A two-helix minibinder for a MarR family regulator

The starting design is a 68-residue minibinder that lays two helices across a largely helical surface of its target, a MarR family transcriptional regulator from Eubacteriales.

Target sequence: MAGDKLEIYMKRWEDVFQSIIRRLHNELGKNLVKGITGSQVFVMKKIHERGRSTVSEVAEDLCVSLSAVTSLVDKLCKFDYVNRQRDDNDRRLVWLELTPKGNDILGTCLSARRQVVQRYLRQLPEEDIEKLLDIYEKLLKIMQAEDAGDK

Starting design: DDDDDDEIERIIYQRFMDKLSSYTSILVEIIRESGDGLSDEDIREILKILLKMIEAMEEYLQFFLSSQ

Structure prediction before any mutation:
Amino acid sequence: MAGDKLEIYMKRWEDVFQSIIRRLHNELGKNLVKGITGSQVFVMKKIHERGRSTVSEVAEDLCVSLSAVTSLVDKLCKFDYVNRQRDDNDRRLVWLELTPKGNDILGTCLSARRQVVQRYLRQLPEEDIEKLLDIYEKLLKIMQAEDAGDK
Amino acid sequence: DDDDDDEIERIIYQRFMDKLSSYTSILVEIIRESGDGLSDEDIREILKILLKMIEAMEEYLQFFLSSQ
Repeated sequence: MAGDKLEIYMKRWEDVFQSIIRRLHNELGKNLVKGITGSQVFVMKKIHERGRSTVSEVAEDLCVSLSAVTSLVDKLCKFDYVNRQRDDNDRRLVWLELTPKGNDILGTCLSARRQVVQRYLRQLPEEDIEKLLDIYEKLLKIMQAEDAGDK
Repeated sequence: DDDDDDEIERIIYQRFMDKLSSYTSILVEIIRESGDGLSDEDIREILKILLKMIEAMEEYLQFFLSSQ
């Protein structure tokens, strides 16, 4: 394949991927439950996954600043979605956990987001999904053969 | 305002888009520098970068979707 054509294909691939992700990002924002933001969902999801977490752990998991997480946690506590509990042994340590109301709203938000993605995936013929998987498996085999051949 | 509340989501979204653009630029540079053909080493590097793009997409989507 000529280098100019491959370069065109890589740029086209980038444009398509960026366009798909941009559309998903916009649609997921529209389908969130009224009164709760995507950032708030991200924070609650991380607390839920740990069962109990600190603000520092959430910030680390999301790779964002401590202050950004603290600001959102303050709002989540005011909404009664998150509880704060100071550690008995270390007064600087504050545990976060979801309230029952917080768990319910998180579940609703995640379900709404899943429905957006499922709506698009259900429109793809199974044949197209299988072709996509075949392409990725072929790429993997090329990489695996290259590793073995280098010996 | 509610726009401030979306800052984390915006940061995560932009981080992914920057990675995709950066990886694509590296791919184009490898192709351009190879001239009239790709060596086996060039092919291996391209495939490794494509896998990094898939990993970045998975990291981004995990913020929106359940893994189960």

The binder's first helix begins beside target Ser39 and Lys75, then follows the target helix from His25 back to Gly3. Its second helix covers target Phe17 and Ile21 and ends near target Phe42 and Arg113. All structures and binding effects here are computed predictions, not laboratory measurements.

1. Q: Which better describes the p.Tyr13Leu/p.Val28Asp mutant: a stronger binder than the starting design, or a weaker one? A: A weaker one, by prediction, with no reliable placement. Binder Tyr13 had rested against target Ile21, Arg22 and His25, and binder Val28 against target Glu7 and Lys11. Leucine may cover less surface, while aspartate may repel Glu7. The starting design remains the current lead.

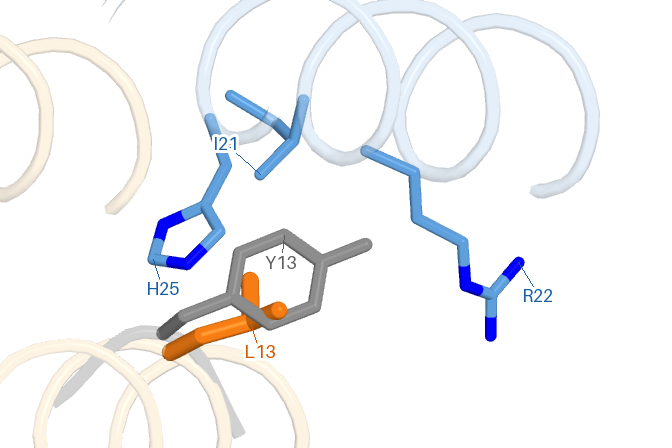
Binder p.Tyr13Leu is shown beside target Ile21, Arg22 and His25, with the old side chain gray, the new one orange and target residues blue. In every panel, a dashed line is a polar contact in that particular model; only those that persist from model to model count as bonds in the text.

2. Q: If the current lead acquires p.Glu9His/p.Ile43Trp/p.Ile54Lys/p.Phe64Asp, which direction does binding move? A: Downward, the prediction says, and the fit becomes uncertain. Binder Ile54 had touched target Tyr136, and binder Phe64 target Leu28, Phe42 and Arg113. Putting charges into these largely nonpolar contacts is a plausible cost.

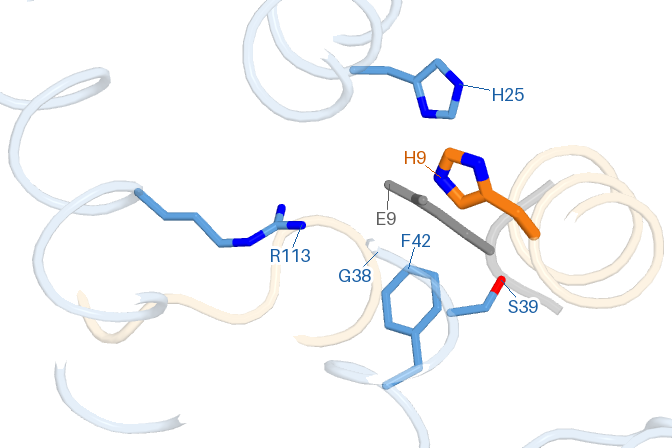
Binder p.Glu9His appears with target His25, Ser39 and Phe42.

3. Q: Does the p.Glu9Ser/p.Met17Ser/p.Ser21Thr/p.Phe64Leu mutant bind more tightly than the current lead? A: Yes, it is predicted to bind more tightly. Binder Ser17 and Thr21 both hydrogen-bond to target Gln18, whose amide may favor hydroxyl partners over methionine. Binder Ser9 keeps the backbone hydrogen bond with target Ser39, and binder Leu64 adds target Leu24 to its nonpolar neighbors. No substitution is isolated, and all four are carried forward.

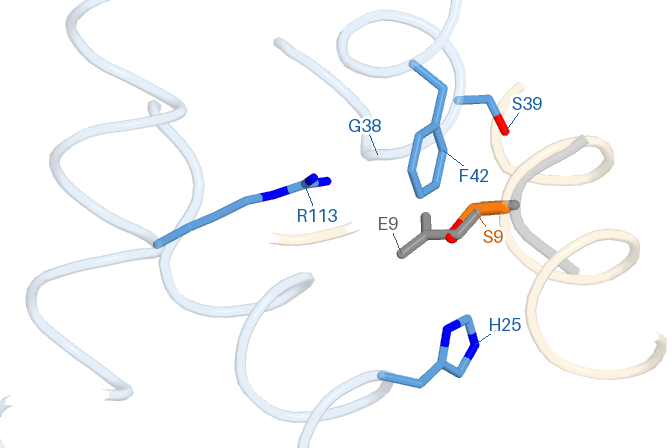
Binder p.Glu9Ser appears with target Gly38, Ser39 and Phe42.

4. Q: Is p.Met57Asn/p.Phe63Leu a stronger binder than the current lead, or a weaker one? A: A far weaker one, as modelled, with no dependable bound position. Binder Met57 had lain against target Ile20 and Ile21, and binder Phe63 against target Phe42. Polar asparagine probably suits the isoleucines poorly, although this pairing cannot separate the two substitutions.

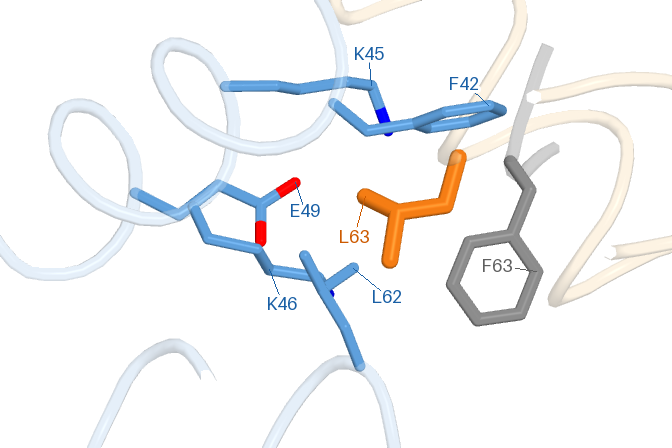
Binder p.Phe63Leu is overlaid on the earlier pose beside target Phe42, Lys46 and Leu62.

5. Q: Should the current lead gain p.Ile8Val/p.Ser9Ala/p.Asp36Gly/p.Met57Leu, which way does binding go? A: Sharply downward, by prediction. Binder Ile8 had nestled among target Val64, Ala68, Val69 and Leu72, with binder Ser9 against target Gly38 and Phe42. Binder Asp36, in a loop, had no lasting contact. The interface changes are chemically mild and the mutant cannot be placed reliably, so contacts leave this drop unexplained.

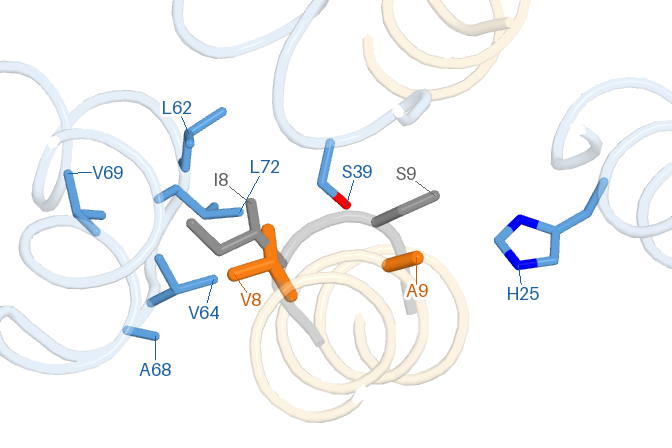
Binder p.Ile8Val/p.Ser9Ala appears with target Ser39, Val64 and Leu72.

6. Q: Does p.Asp3Asn/p.Ser9Leu/p.Arg15Ala/p.Arg44His hold the target more tightly than the current lead does? A: No, far less tightly in the prediction, which settles on no clear arrangement. Alanine cannot reproduce the hydrogen bonds from binder Arg15 to the backbone of target Leu62 and Cys63. Leucine may also crowd target Gly38 and Phe42, and histidine probably forfeits binder Arg44's salt bridge with target Asp150.

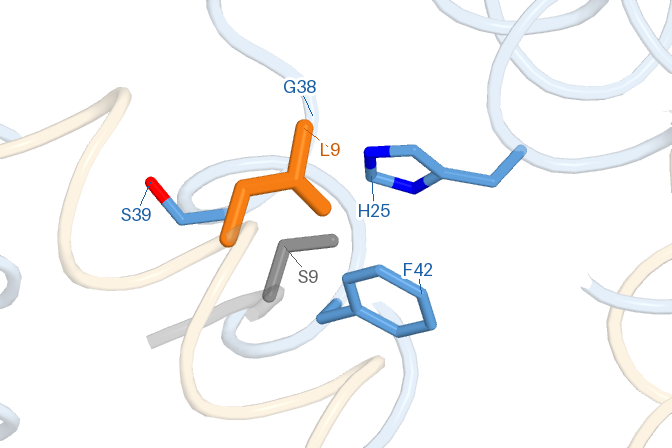
Binder p.Ser9Leu appears with target His25, Gly38, Ser39 and Phe42.

7. Q: Which describes p.Arg10Asn/p.Met57Asn: stronger than the current lead, or weaker? A: Much weaker, as computed, and without a trustworthy pose. Binder Arg10 had only grazed target His25. Suspicion therefore falls again on asparagine at binder position 57, facing hydrophobic target Ile20 and Ile21, though either asparagine could also destabilize its helix.

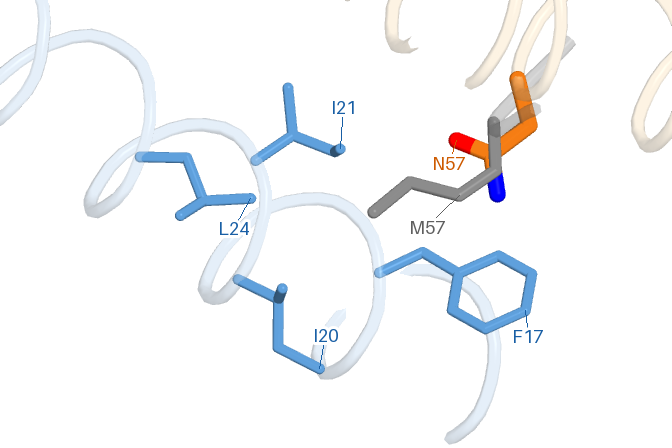
Binder p.Met57Asn appears with target Phe17, Ile20, Ile21 and Leu24.

8. Q: If the current lead takes on p.Ile31Glu/p.Leu64Gln, where does binding move? A: Steeply downward is the prediction, with the placement unresolved. Binder Ile31 had covered target Gly3, Leu6 and Glu7, and binder Leu64 target Leu24, Leu28 and Phe42. Both substitutions probably sacrifice hydrophobic burial, and the glutamate may repel Glu7.

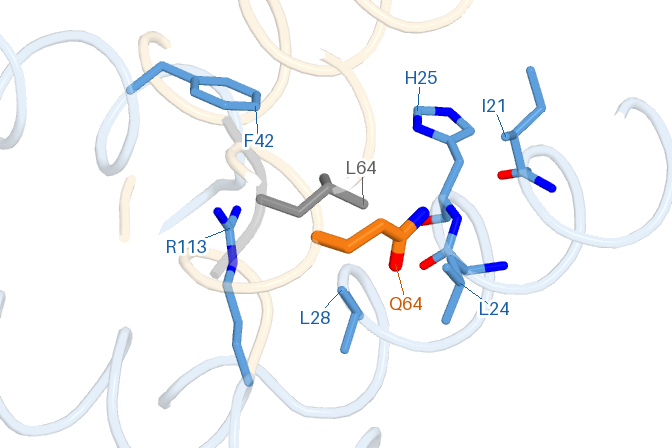
Binder p.Leu64Gln is overlaid on the earlier pose beside target Leu24, Leu28 and Phe42.

9. Q: Does the p.Leu38Pro/p.Leu65Thr mutant bind more tightly than the current lead? A: Yes, far more tightly, as modelled. Binder Thr65 stays against target Arg113 and Arg114, leaving target Val117 to binder Leu61. Binder Leu20 and Tyr60 gain target Ile21 and Leu24 respectively, although binder Arg44 loses its salt bridge. Binder Pro38 makes no persistent contact but may stiffen the loop between the helices. Either substitution could be responsible, and both are carried forward.

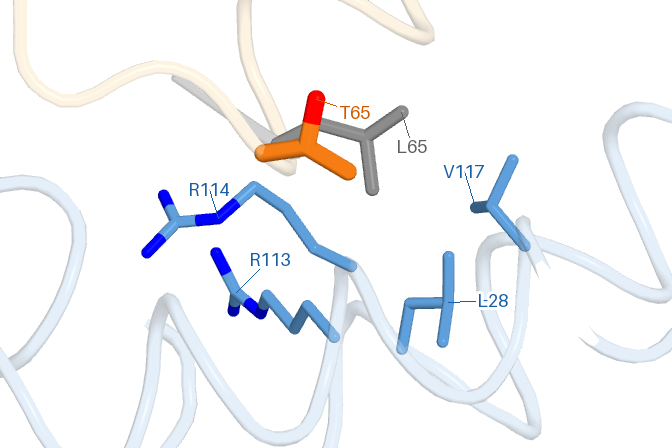
Binder p.Leu65Thr appears with target Arg113, Arg114 and Val117.

10. Q: Is p.Ile8Thr/p.Leu20Phe/p.Leu51Phe/p.Phe63Tyr a stronger or a weaker binder than the current lead? A: A far weaker one, by prediction, and no convincing complex emerges. Threonine brings a hydroxyl into the nonpolar patch around target Val64 and Leu72. The larger rings may also fit poorly where binder Leu20 met target Phe17, binder Leu51 met target Met143, and binder Phe63 met target Phe42.

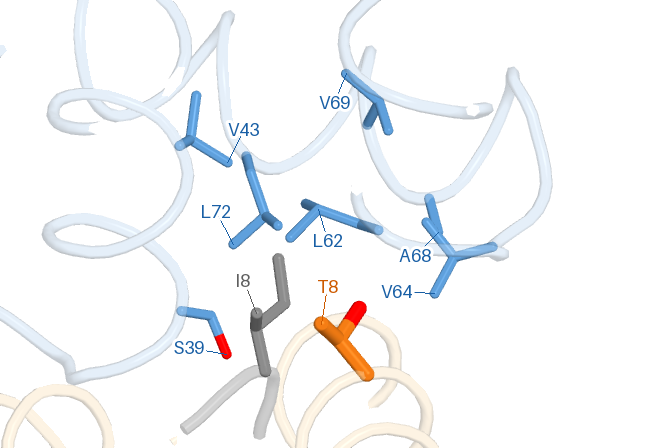
Binder p.Ile8Thr appears with target Val64, Ala68, Val69 and Leu72.

11. Q: With p.Asp5Gln/p.Ile12Trp/p.Leu51Ile/p.Glu58Trp added to the current lead, which direction does binding take? A: Far downward, as computed. Binder Gln5 loses the aspartate's contacts, including its salt bridge with target Lys75. Binder Trp12 meets target Leu62 instead of Phe42, while binder Ile8 leaves target Ala68, Val69 and Leu72. The bulky tryptophan may be displacing this end of the helix.

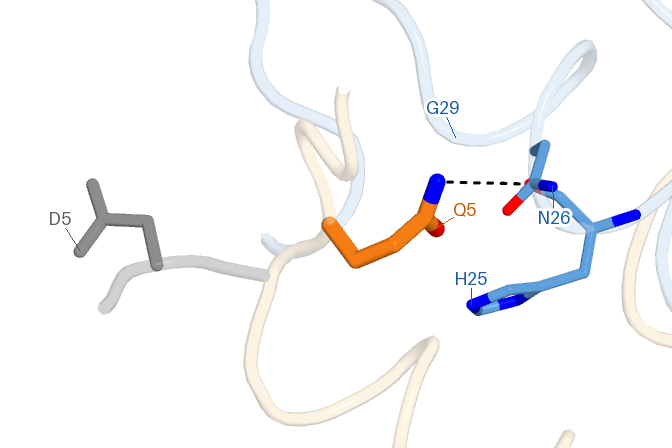
Binder p.Asp5Gln appears with target His25, Asn26 and Gly29, the old binder overlaid on the new pose.

12. Q: Does p.Tyr13His/p.Thr21Ser/p.Lys48Gly/p.Gln68Asn bind more tightly than the current lead? A: No, much less tightly, by prediction, and its position is uncertain. Histidine may not match binder Tyr13's coverage of target Ile21, Arg22 and His25. Binder Lys48 and Gln68 had only brushed the target, but glycine could loosen the second helix.

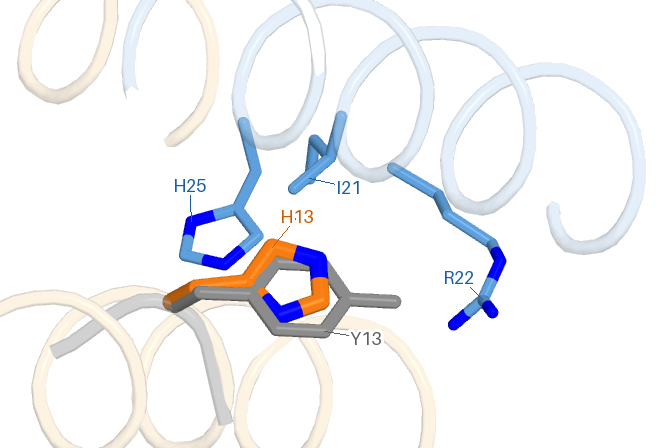
Binder p.Tyr13His appears with target Ile21, Arg22 and His25.

13. Q: Which better fits p.Asp2Arg/p.Arg15Met/p.Val28Glu/p.Leu50Pro: stronger than the current lead, or weaker? A: Far weaker, as modelled, with no credible docking. Proline probably disrupts the helix where binder Leu50 had met target Met10 and Trp13. Methionine also lacks binder Arg15's hydrogen-bond donors, and binder Glu28 would put a like charge near target Glu7.

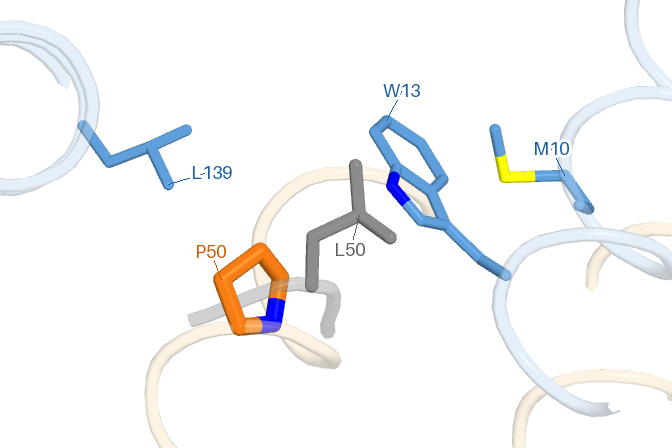
Binder p.Leu50Pro is overlaid on the earlier pose beside target Met10, Trp13 and Leu139.

14. Q: If the current lead acquires p.Asp5Glu/p.Arg15Leu/p.Ser17Thr/p.Glu58Asp, which way does binding move? A: Sharply downward in the prediction, leaving the bound geometry in doubt. Three substitutions keep their functional groups, whereas leucine removes the group through which binder Arg15 bonds to the backbone of target Leu62 and Cys63. That loss is a plausible cause, though not an isolated one.

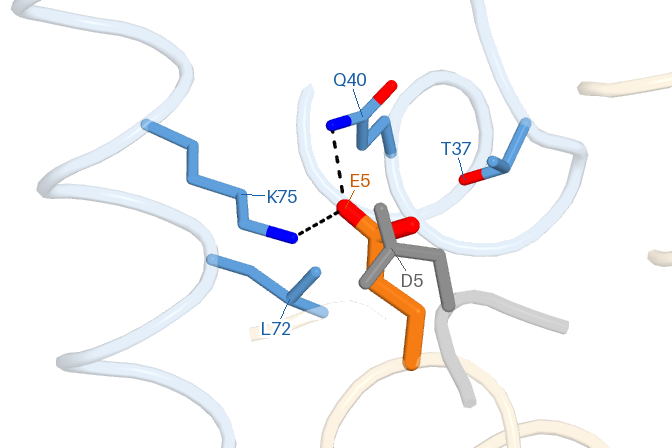
Binder p.Asp5Glu appears with target Thr37, Gln40, Leu72 and Lys75.

15. Q: Does the p.Ile8Val/p.Leu27Ala/p.Leu61Ile/p.Phe63Leu mutant bind more tightly than the current lead? A: Yes, far more tightly, by prediction. Binder Val8 keeps target Ser39, Val64 and Leu72, binder Ala27 keeps target Met10, and binder Ile61 keeps target Leu24, while binder Leu63 only skims the surface. Contacts shrink, so they do not explain the gain. All four substitutions are carried forward, including two seen in mutants 4 and 5: a group's result need not apply to each member.

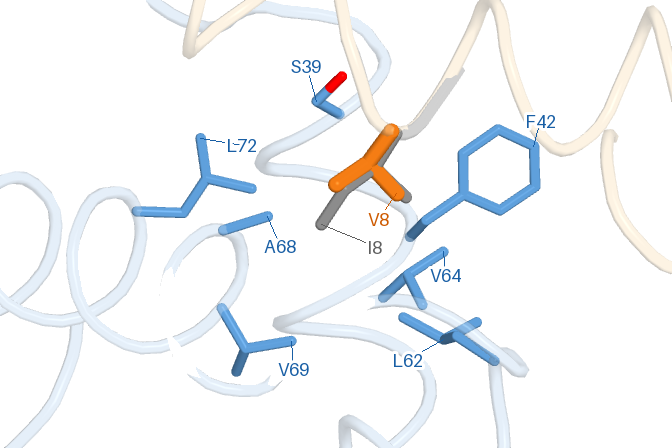
Binder p.Ile8Val appears with target Ser39, Val64 and Leu72.

16. Q: Is p.Val8Thr/p.Tyr13Thr/p.Thr21Lys/p.Met53Val a stronger binder than the current lead, or a weaker one? A: A much weaker one, as computed. Binder Thr13 hydrogen-bonds to target His25 but no longer reaches target Ile21 or Arg22. Binder Lys21 gives up the hydrogen bonds to target Glu14 and Gln18, binder Thr8 loses the backbone bond with target Ser39, and binder Val53 retains only target Phe17. These losses probably add up.

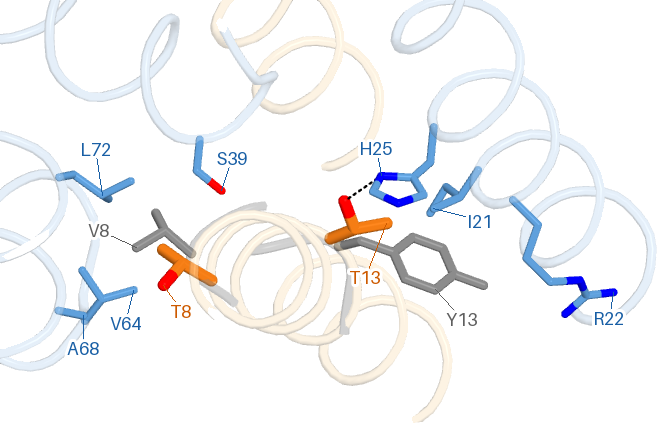
Binder p.Val8Thr/p.Tyr13Thr appears with target Ile21, His25, Ser39 and Val64.

17. Q: Should the current lead gain p.Asp5Gly/p.Thr21Ser/p.Met57Leu/p.Ser66Gly, where does binding go? A: Probably nowhere; the prediction stays about flat. Binder Gly5 loses the salt bridge with target Lys75 but bonds backbone to backbone with target Ser39, suggesting that the charge is dispensable. Binder Ser21 preserves the bonds to target Glu14 and Gln18, and binder Leu57 still touches target Ile20. The current lead is retained.

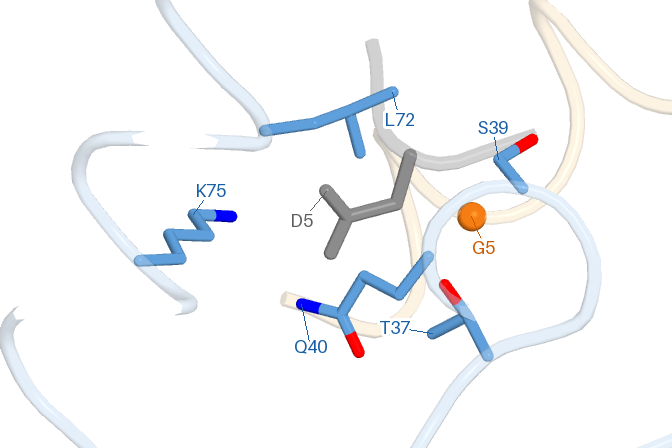
Binder p.Asp5Gly appears with target Thr37, Ser39 and Lys75.

18. Q: Does p.Asp4Pro/p.Thr21Ser/p.Met57Leu/p.Ser66Gly bind more tightly than the current lead? A: No, about as tightly, as modelled. Binder Asp4 had little contact to lose, and binder Ser21 again keeps its hydrogen bonds. Binder Gly66 trades a backbone bond with target Lys45 for one with target Arg114. Binder Leu57 holds target Ile20 while losing target Phe17 and Ile21, so a shorter hydrophobic side chain seems adequate here. These substitutions are not carried forward.

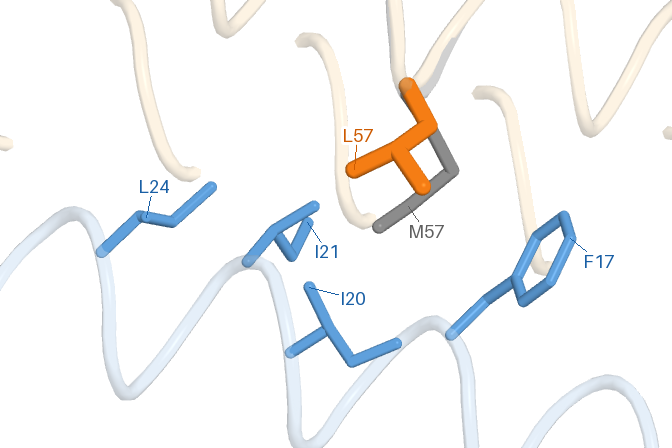
Binder p.Met57Leu appears with target Phe17, Ile20, Ile21 and Leu24.

The best design overall is mutant 15, which includes the substitutions of mutants 3 and 9 and is predicted to bind far better than the start.

Final design: DDDDDDEVSRIIYQRFSDKLTSYTSIAVEIIRESGDGPSDEDIREILKILLKMIEAMEEYIQLLTSSQ

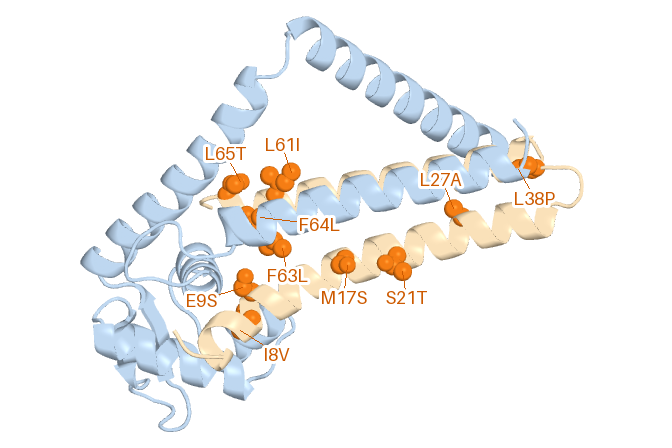
The final complex has the target in pale blue and the binder in pale orange, with side chains that differ from the start as orange spheres.

Because every mutant combines substitutions, the preferences at single positions are inferences. Along the binder's first helix, the predictions favor an aliphatic residue at position 8 against target Val64 and Leu72, serine at 9 near target Ser39, and tyrosine at 13 across target Ile21, Arg22 and His25. They also favor arginine at 15 for the backbone of target Leu62 and Cys63, and small hydroxyl side chains at 17 and 21 for target Gln18, the latter also serving target Glu14.

On the second helix, they favor methionine or leucine at 57 against target Ile20, and leucine at 64 against target Leu24 and Leu28. Threonine at 65, beside target Arg113 and Arg114, does well together with proline at loop position 38. Neither a charge at binder position 5 nor a ring at 63 appears necessary.

The predictions argue against polar or charged replacements at binder positions 8, 31, 54, 57 and 64, acids at 28 near target Glu7, bulky rings at 12 and 20, and helix breakers in the body of the second helix.